User: The target is imidazole glycerol phosphate synthase subunit HisH, from the Terrabacteria group.

Target sequence: MIAVVDYGAGNLASVANALDRIGAPVEVTHDPEVIRTAQGVVVPGVGAAADTMKHLTSLQLTDVVRAVIASQTPYLGICMGMQVLLSRSYEGGEHPCLDVIPGSVKRLPSGQPIPHMGWNQVHQNGKHPLFAGIPDGTDFYFVHSYYADPEDREWIGSETDYGVRFTSAVCNGTVMGTQFHPEKSGHWGLKLLENFVAIVHEGLDQRTVAVDARHSRD

Starting nanobody, numbered sequentially: QVQLVESGGGVVQTGDSLMLSCTVSGHDFSASIMGWFRQTPRKQREFVAAILPLADTPIYGNSVKGRFTVSRDNAKNMVYLRMNSLKPEDTAVYFCAVLNFKRAGNSLRDAVDYWGQGTQVTVSS

Predicted starting complex, target first:
């Protein structure tokens, strides 16, 4: 089962519908226990990281999300769900976030229309399974005014050019996030979401094989 | 009414290749997760491969990853398993399956809505 965290985000239905079309077992919920025991967790979001953090805090979900990540349960943050992984955001002042990824969320530079809104190329950094079978430079849909700036380049799953070359995805092990909206990005957005579902279910198979091996030695 | 019919099994030698086919009727094939499992005597059915419906994303079990390829043809309601570099350990009855990930479970074999009848694959030394 994949939990889609319900803290009132505007893109919640779009994300849940896309995962349902793939055939994934989806539960839209703000129940901490359902999220803690899920086989995969998706945190959607639009707006500002500070508002997302406020909602997660009021629902007592910040420690649950940190625990899910620490247990290596596959996590996908979409837009604000990615940005909250960083240490802090400068949108609307200086606001602490989940501090999973050292770094900060910064405003896009002036000289280009803000928000960055529309289709733009995603240039992959390495070969993380989230991008499996997706051509380098594929277009995805963006709508944001701030961008994630991880301190450690090992977190950078992809980059995109818009006045600055910014981190458009983070990928490290089972922790994944996209600035772009795969739920609004057509075929290649659905492919990325299918890759996430595959990551979740490969993890399920790995746990099953390990359990069966222990029982067969008894 | 749902029927899954496997074909292409047989006896081959170590290092050979073999392609299994499965024809699916009585079900909405193009919207379905399709998969392959295998079983030896004394063991539970082992997950081999699955293929997701919207962008044909494959999932492989560790023992076959890199050697086996799953594919589908929605126009023919068929799913395929190409098995390369076969080993004696690949000897099993191979089952086509319709999977439903909609319910949480502890294993992928628990996610099977419909099983095929199975086809024997035997890999000689």
């Amino acid at each position: 089962m994949i939990a889609v965290v319900d803290y009132g985000a505007g893109n919640l239905a779009s994300v849940a519908n896309a995962l349902d079309r793939i055939g994934a077992p989806v539960e839209v919920t703000h129940d901490p226990e359902v999220i803690r025991t899920a086989q995969g967790v998706v945190v959607p979001g639009v707006g500002a990281a500070a508002d997302t953090m406020k909602h997660l805090t009021s629902l007592q979900l910040t420690d649950v999300v940190r625990a899910v990540i620490a247990s290596q349960t596959p996590y996908l943050g979409i837009c604000m769900g990615m940005q909250v992984l960083l240490s802090r955001s400068y949108e609307g002042g200086e606001h602490p976030c989940l501090d999973v990824i050292p770094g900060s969320v910064k405003r896009l530079p002036s000289g280009q229309p803000i928000p960055h809104m529309g289709w733009n190329q995603v240039h992959q950094n390495g070969k993380h399974p989230l991008f499996a079978g997706i051509p380098d430079g594929t277009d995805f849909y963006f709508v944001h005014s701030y961008y994630a700036d991880p301190e450690d380049r090992e977190w950078i799953g992809s980059e995109t050019d818009y006045g600055v070359r910014f981190t458009s995805a983070v990928c490290n092990g089972t922790v994944m996030g996209t600035q772009f909206h795969p739920e609004k990005s057509g075929h290649w957005g659905l492919k990325l979401l299918e890759n996430f579902v595959a990551i979740v279910h490969e993890g399920l198979d790995q746990r099953t094989v390990a359990v069966d091996a222990r029982h067969s030695r008894d | 009414q749902v029927q899954l019919v496997e074909s292409g099994g047989g006896v081959v030698q170590t290092g050979d290749s073999l392609m299994l086919s499965c024809t699916v009727s009585g079900h909405d094939f193009s919207a379905s997760i399709m998969g392959w499992f295998r079983q030896t005597p004394r063991k539970q059915r082992e997950f081999v491969a699955a293929i997701l419906p919207l962008a044909d994303t494959p999932i492989y079990g560790n023992s076959v990853k890199g050697r086996f390829t799953v594919s589908r043809d929605n126009a023919k309601n068929m799913v395929y398993l190409r098995m390369n570099s076969l080993k004696p350990e690949d000897t099993a009855v191979y089952f086509c399956a319709v999977l439903n990930f909609k319910r949480a479970g502890n294993s992928l074999r628990d996610a099977v809505d419909y099983w095929g009848q199975g086809t024997q694959v035997t890999v000689s030394s």

Reply: All structures and outcomes here are computed predictions, untested by experiment.

User: What do the binder swaps K102Q and A104M do?

Reply: In CDR3, K102 forms a salt bridge with target D20 and rests against G23, while A104 has no steady partner. The variant is predicted to bind far worse. No reliable pose emerges, so blaming the lost charge pair is only an inference. The starting design remains the reference, the best so far.

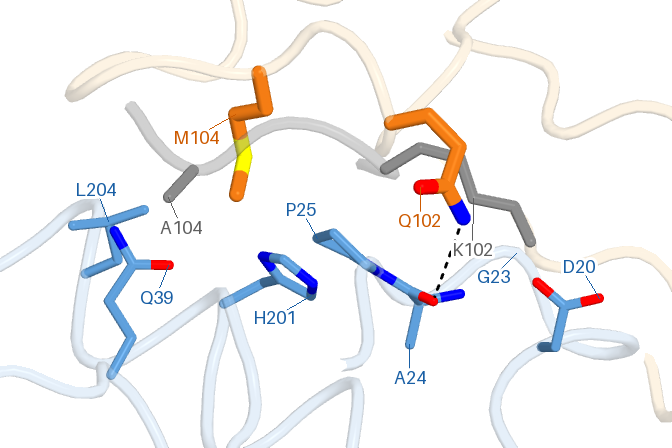
K102Q and A104M near target D20, G23 and P25, with old side chains gray, new ones orange and target residues blue. Here and below, any dashes link polar atoms that lie close in one sampled model; some don't hold up in repeat predictions, and the text doesn't count them.

User: What about G105Q?

Reply: G105, in CDR3, only grazes target Q39. The swap is predicted to stabilize the complex and joins the reference. Q105 makes a backbone hydrogen bond to Q39, which may help anchor the loop, although binder K102 loses its contact with target G23.

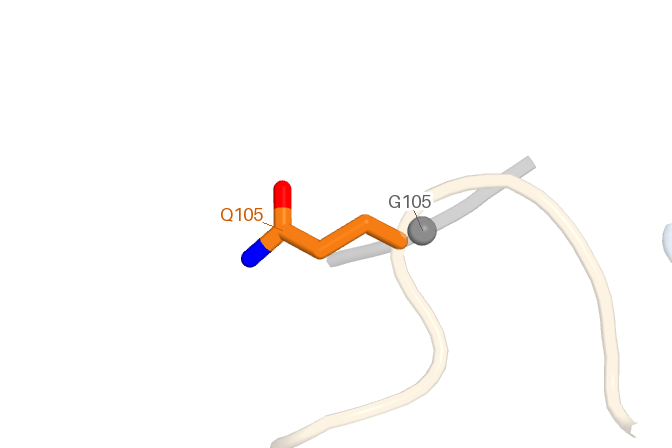
G105Q, with no target residue near enough to draw.

User: And N106F with L108P?

Reply: Both sit in CDR3. N106 has a backbone hydrogen bond to target T208, and L108 lies against target H201, L204 and D205. This pair is predicted to bind worse, so the reference stands. F106 merely brushes target Q39 and L204, and P108 has no lasting contact. CDR2 gains some packing, but apparently too little to repay the loosened hold on the target's C-terminal helix.

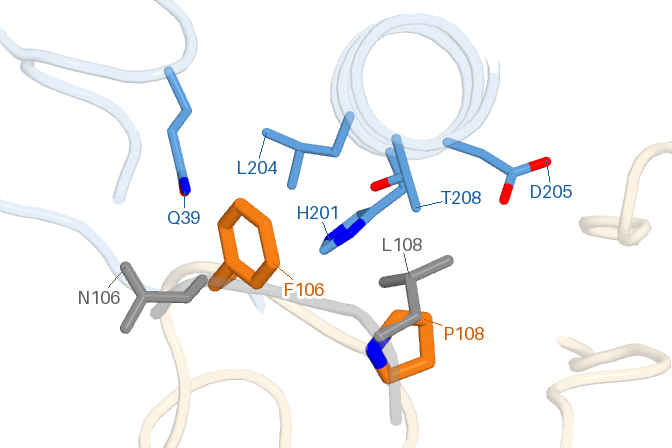
N106F and L108P with target Q39, H201, L204, D205 and T208.

User: How do L52F and I59F fare?

Reply: In CDR2, L52 touches target E194 and V197, and I59 touches target A198 and E202. Predicted binding is about the same, and neither swap is kept. Both rings retain those partners, and F59 adds H201. Binder A55 gains a backbone hydrogen bond to target K191, while Q105 loses its bond. This helix face seems to accept larger hydrophobic groups without rewarding them.

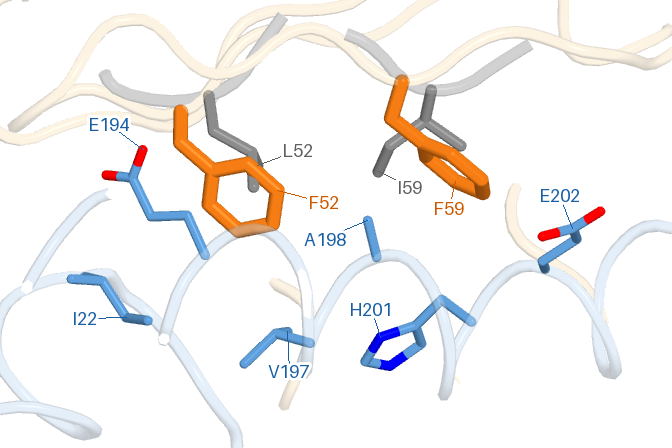
L52F and I59F beside target E194, V197, A198, H201 and E202.

User: What happens with F101W and N106F?

Reply: F101, in CDR3, sits against target V197 and H201, and N106 bonds to target T208. Together the swaps are predicted to destabilize the complex greatly, and are dropped. Two bulkier side chains might crowd the loop, but there is no trustworthy pose to show it.

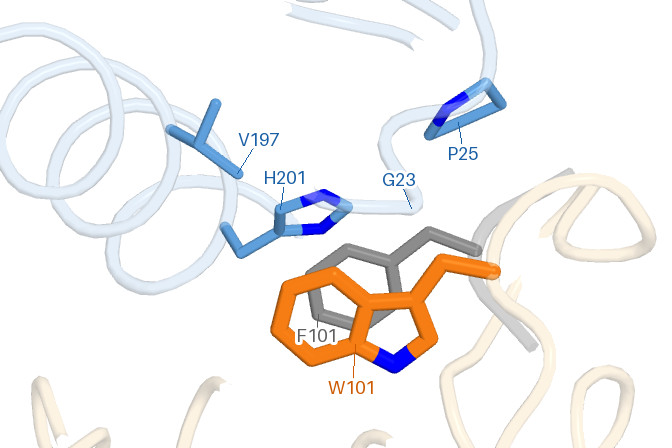
F101W near target G23, P25, V197 and H201.

User: What comes of P53K with T57H?

Reply: In CDR2, P53 lightly touches target I22 and E194. T57 hydrogen-bonds to target K191 and E194, and also holds E194 through packing and a backbone bond. The variant is predicted to bind much worse, leaving the reference unchanged. Its placement is uncertain. Histidine may not fit threonine's compact bonding network, or the loop may need proline's rigidity.

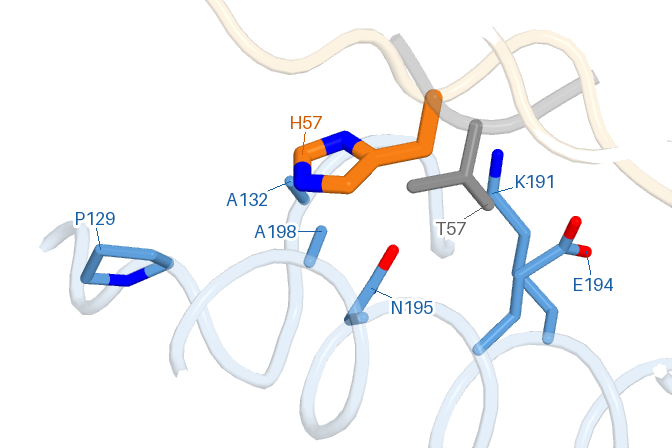
T57H near target K191, E194, N195 and A198.

User: And N106F alone?

Reply: It replaces the asparagine whose contact is the backbone bond to target T208. On this reference it is predicted to bind far worse and is set aside. F106 keeps that bond, so the contacts don't explain the drop.

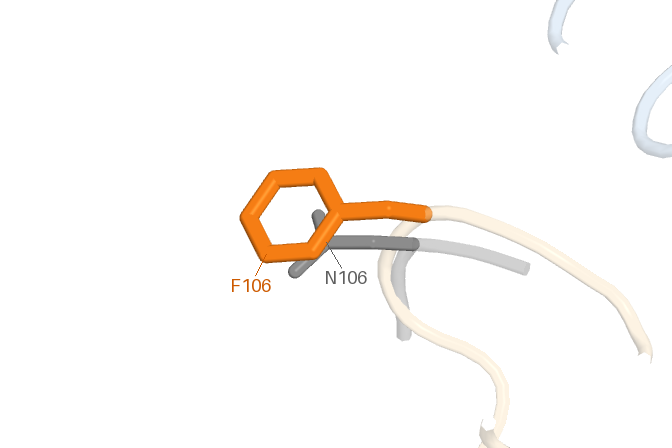
N106F, with no target residue within drawing range.

User: How about F101Y and K102P?

Reply: F101 meets target V197 and H201, while K102 pairs with target D20 and leans on P25. These swaps are predicted to destabilize the complex severely, so the reference holds. No dependable pose results. Proline removes the charge and constrains the backbone, a plausible cause, though tyrosine's added hydroxyl could also matter.

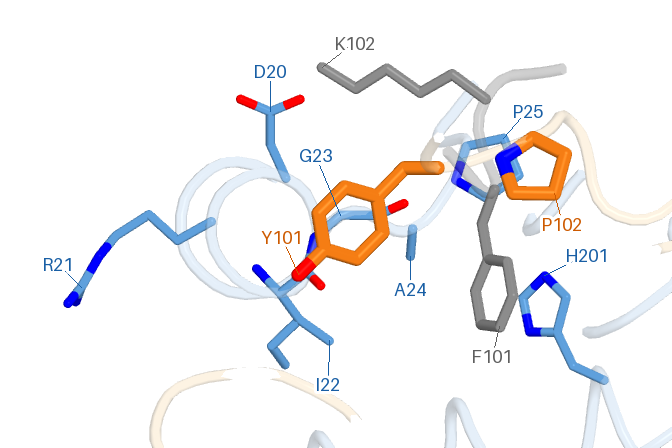
F101Y and K102P laid onto the earlier design's pose, near target D20, G23, P25 and H201.

User: What does D56V do?

Reply: D56, in CDR2, has only a glancing contact with target E194. With valine the binder is predicted to bind far worse, so aspartate stays. The variant cannot be placed reliably, and so faint a contact explains little. Perhaps aspartate supports the loop shape that lets its neighbors bond to E194.

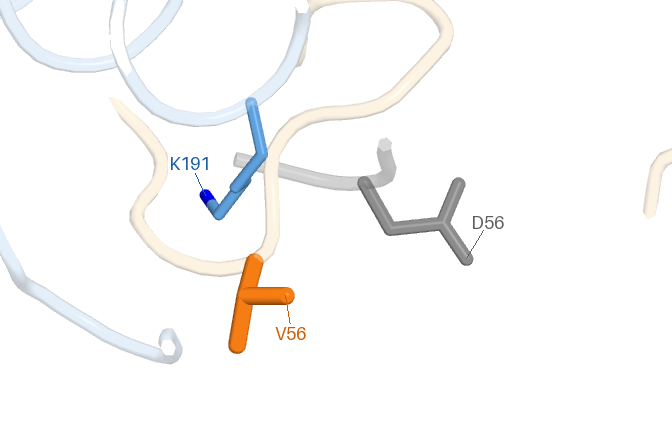
D56V beside target K191.

User: And I33L with L52V?

Reply: I33, in CDR1, skims target I22 and G23, and L52 rests on target E194 and V197. The pair is predicted to destabilize the complex strongly and is discarded. No clear pose is available. Valine may be too short to fill the space that leucine and phenylalanine both occupy, but this round cannot separate that from I33L.

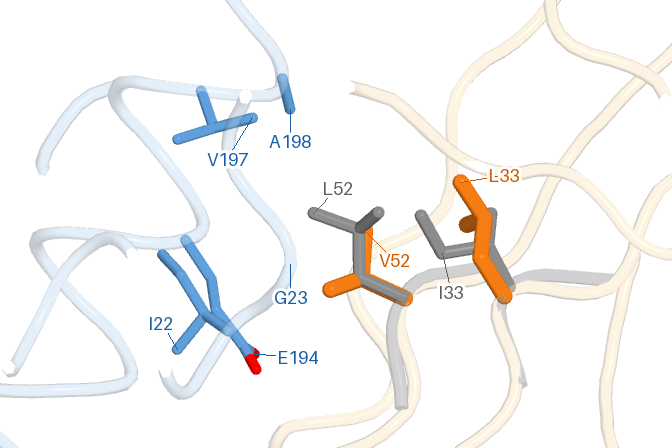
L52V and I33L near target I22, G23, E194 and V197.

User: What about K102I by itself?

Reply: K102 supplies the salt bridge to target D20 and a contact with P25. The variant is predicted to bind far worse, so lysine remains. There is no credible pose, but this round isolates the position. Glutamine, proline and isoleucine all lack the positive charge, suggesting that pairing with D20 matters.

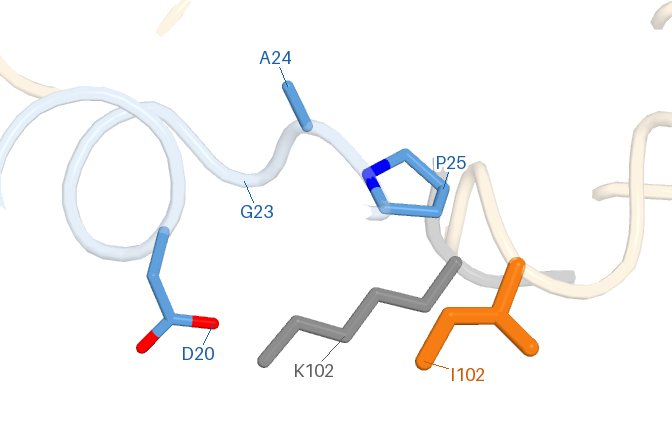
K102I with target D20, G23, A24 and P25.

User: What follows from L54K and R109G?

Reply: L54, in CDR2, nestles against target R21 and I22 and makes a backbone bond to E194. R109, in CDR3, forms a salt bridge with target D212. The swaps are predicted to destabilize the complex sharply, and neither carries forward. The pose is unresolved. Lysine could be repelled by R21, and glycine gives up a charge pair, so either may contribute.

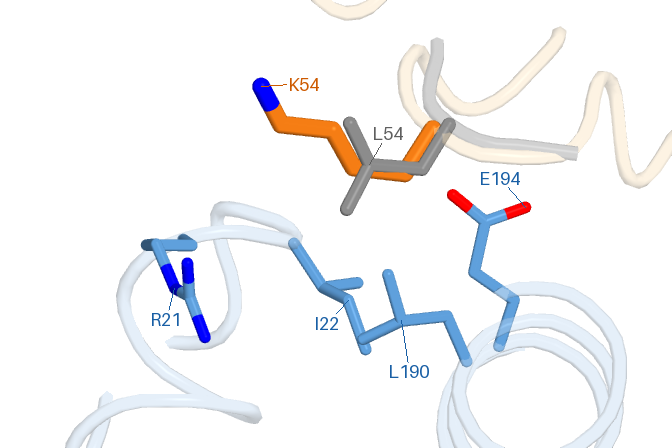
L54K among target R21, I22, L190 and E194.

User: How does F101W do with L108P?

Reply: F101 contacts target V197 and H201, and L108 lies along target H201, L204 and D205. This combination is predicted to bind better and becomes the reference. W101 rests on H201, while P108 only grazes H201 and D205. Binder P53, I59 and K102 gain contacts with target I22, H201 and G23, respectively, but I59 leaves E202, K102 leaves P25, and Q105 loses its bond to Q39. The broader ring and stiffer loop may seat the binder differently, though neither swap can be credited alone.

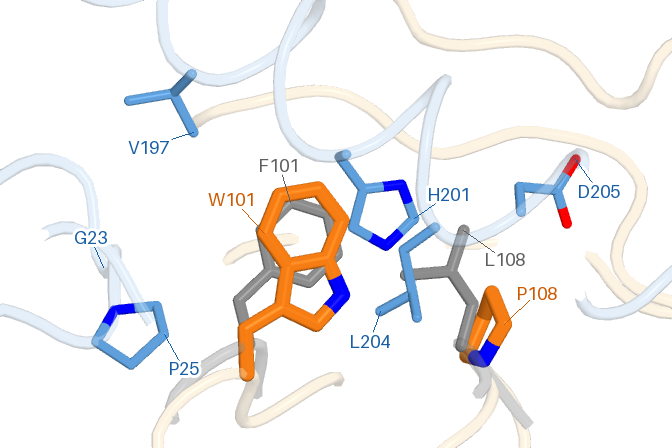
F101W and L108P near target V197, H201, L204 and D205.

User: And N106F on this reference?

Reply: N106 still has its backbone bond to target T208. Here the swap is predicted to stabilize the complex, and it is kept. The pose shifts, and F106 settles among target I2, P25, V200, H201 and L204, with a backbone hydrogen bond to Q39. Binder D110 gains a hydrogen bond to H201 and K102 adds packing against D20, while R109 loses its salt bridge.

Covering this largely hydrophobic patch probably drives the gain. Since N106F is predicted to bind worse alone or with just one of F101W and L108P, the ring may need both to reach the patch.

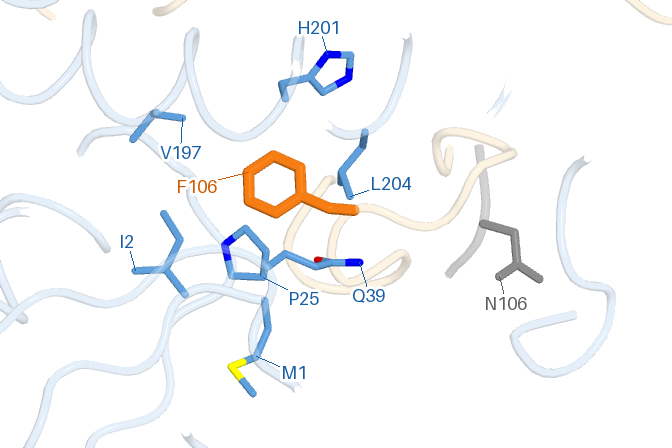
N106F with the old binder laid onto the new pose, near target I2, P25, Q39, H201 and L204.

User: Which design is best overall?

Reply: The one carrying F101W, G105Q, N106F and L108P. It is predicted to bind far better than the start, with a confidently modelled interface.

Its sequence: QVQLVESGGGVVQTGDSLMLSCTVSGHDFSASIMGWFRQTPRKQREFVAAILPLADTPIYGNSVKGRFTVSRDNAKNMVYLRMNSLKPEDTAVYFCAVLNWKRAQFSPRDAVDYWGQGTQVTVSS

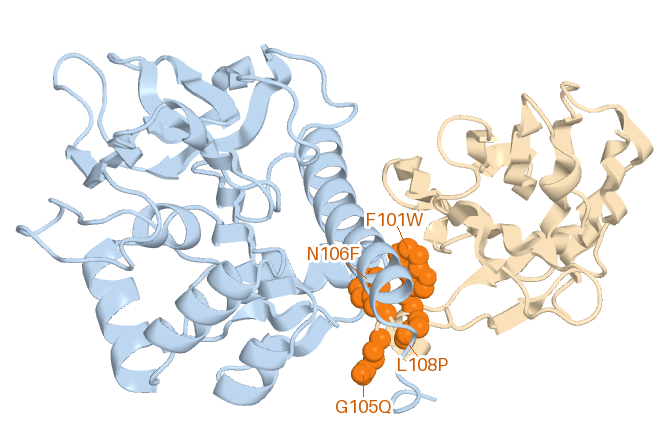
The whole final complex, with the target pale blue, the binder pale orange and side chains that differ from the start as orange spheres.

User: What does this target want from a binder?

Reply: In CDR2, the predictions favor hydrophobic side chains at 52, 54 and 59 against the target's helices, and a small hydrogen-bonding threonine at 57 for target K191 and E194. Binder residues 54 to 57 all make backbone bonds to E194.

In CDR3, they favor a positive charge at 102 for target D20, glutamine over glycine at 105, and an aromatic ring at 101 against target V197 and H201. Phenylalanine at 106 suits the patch around target I2, V200 and L204.

They argue against removing K102's charge or putting valine at 56 and, less certainly because the swaps are paired, against shortening L52, placing lysine at 53 or 54, or enlarging T57. They also disfavor F106 unless W101 and P108 accompany it.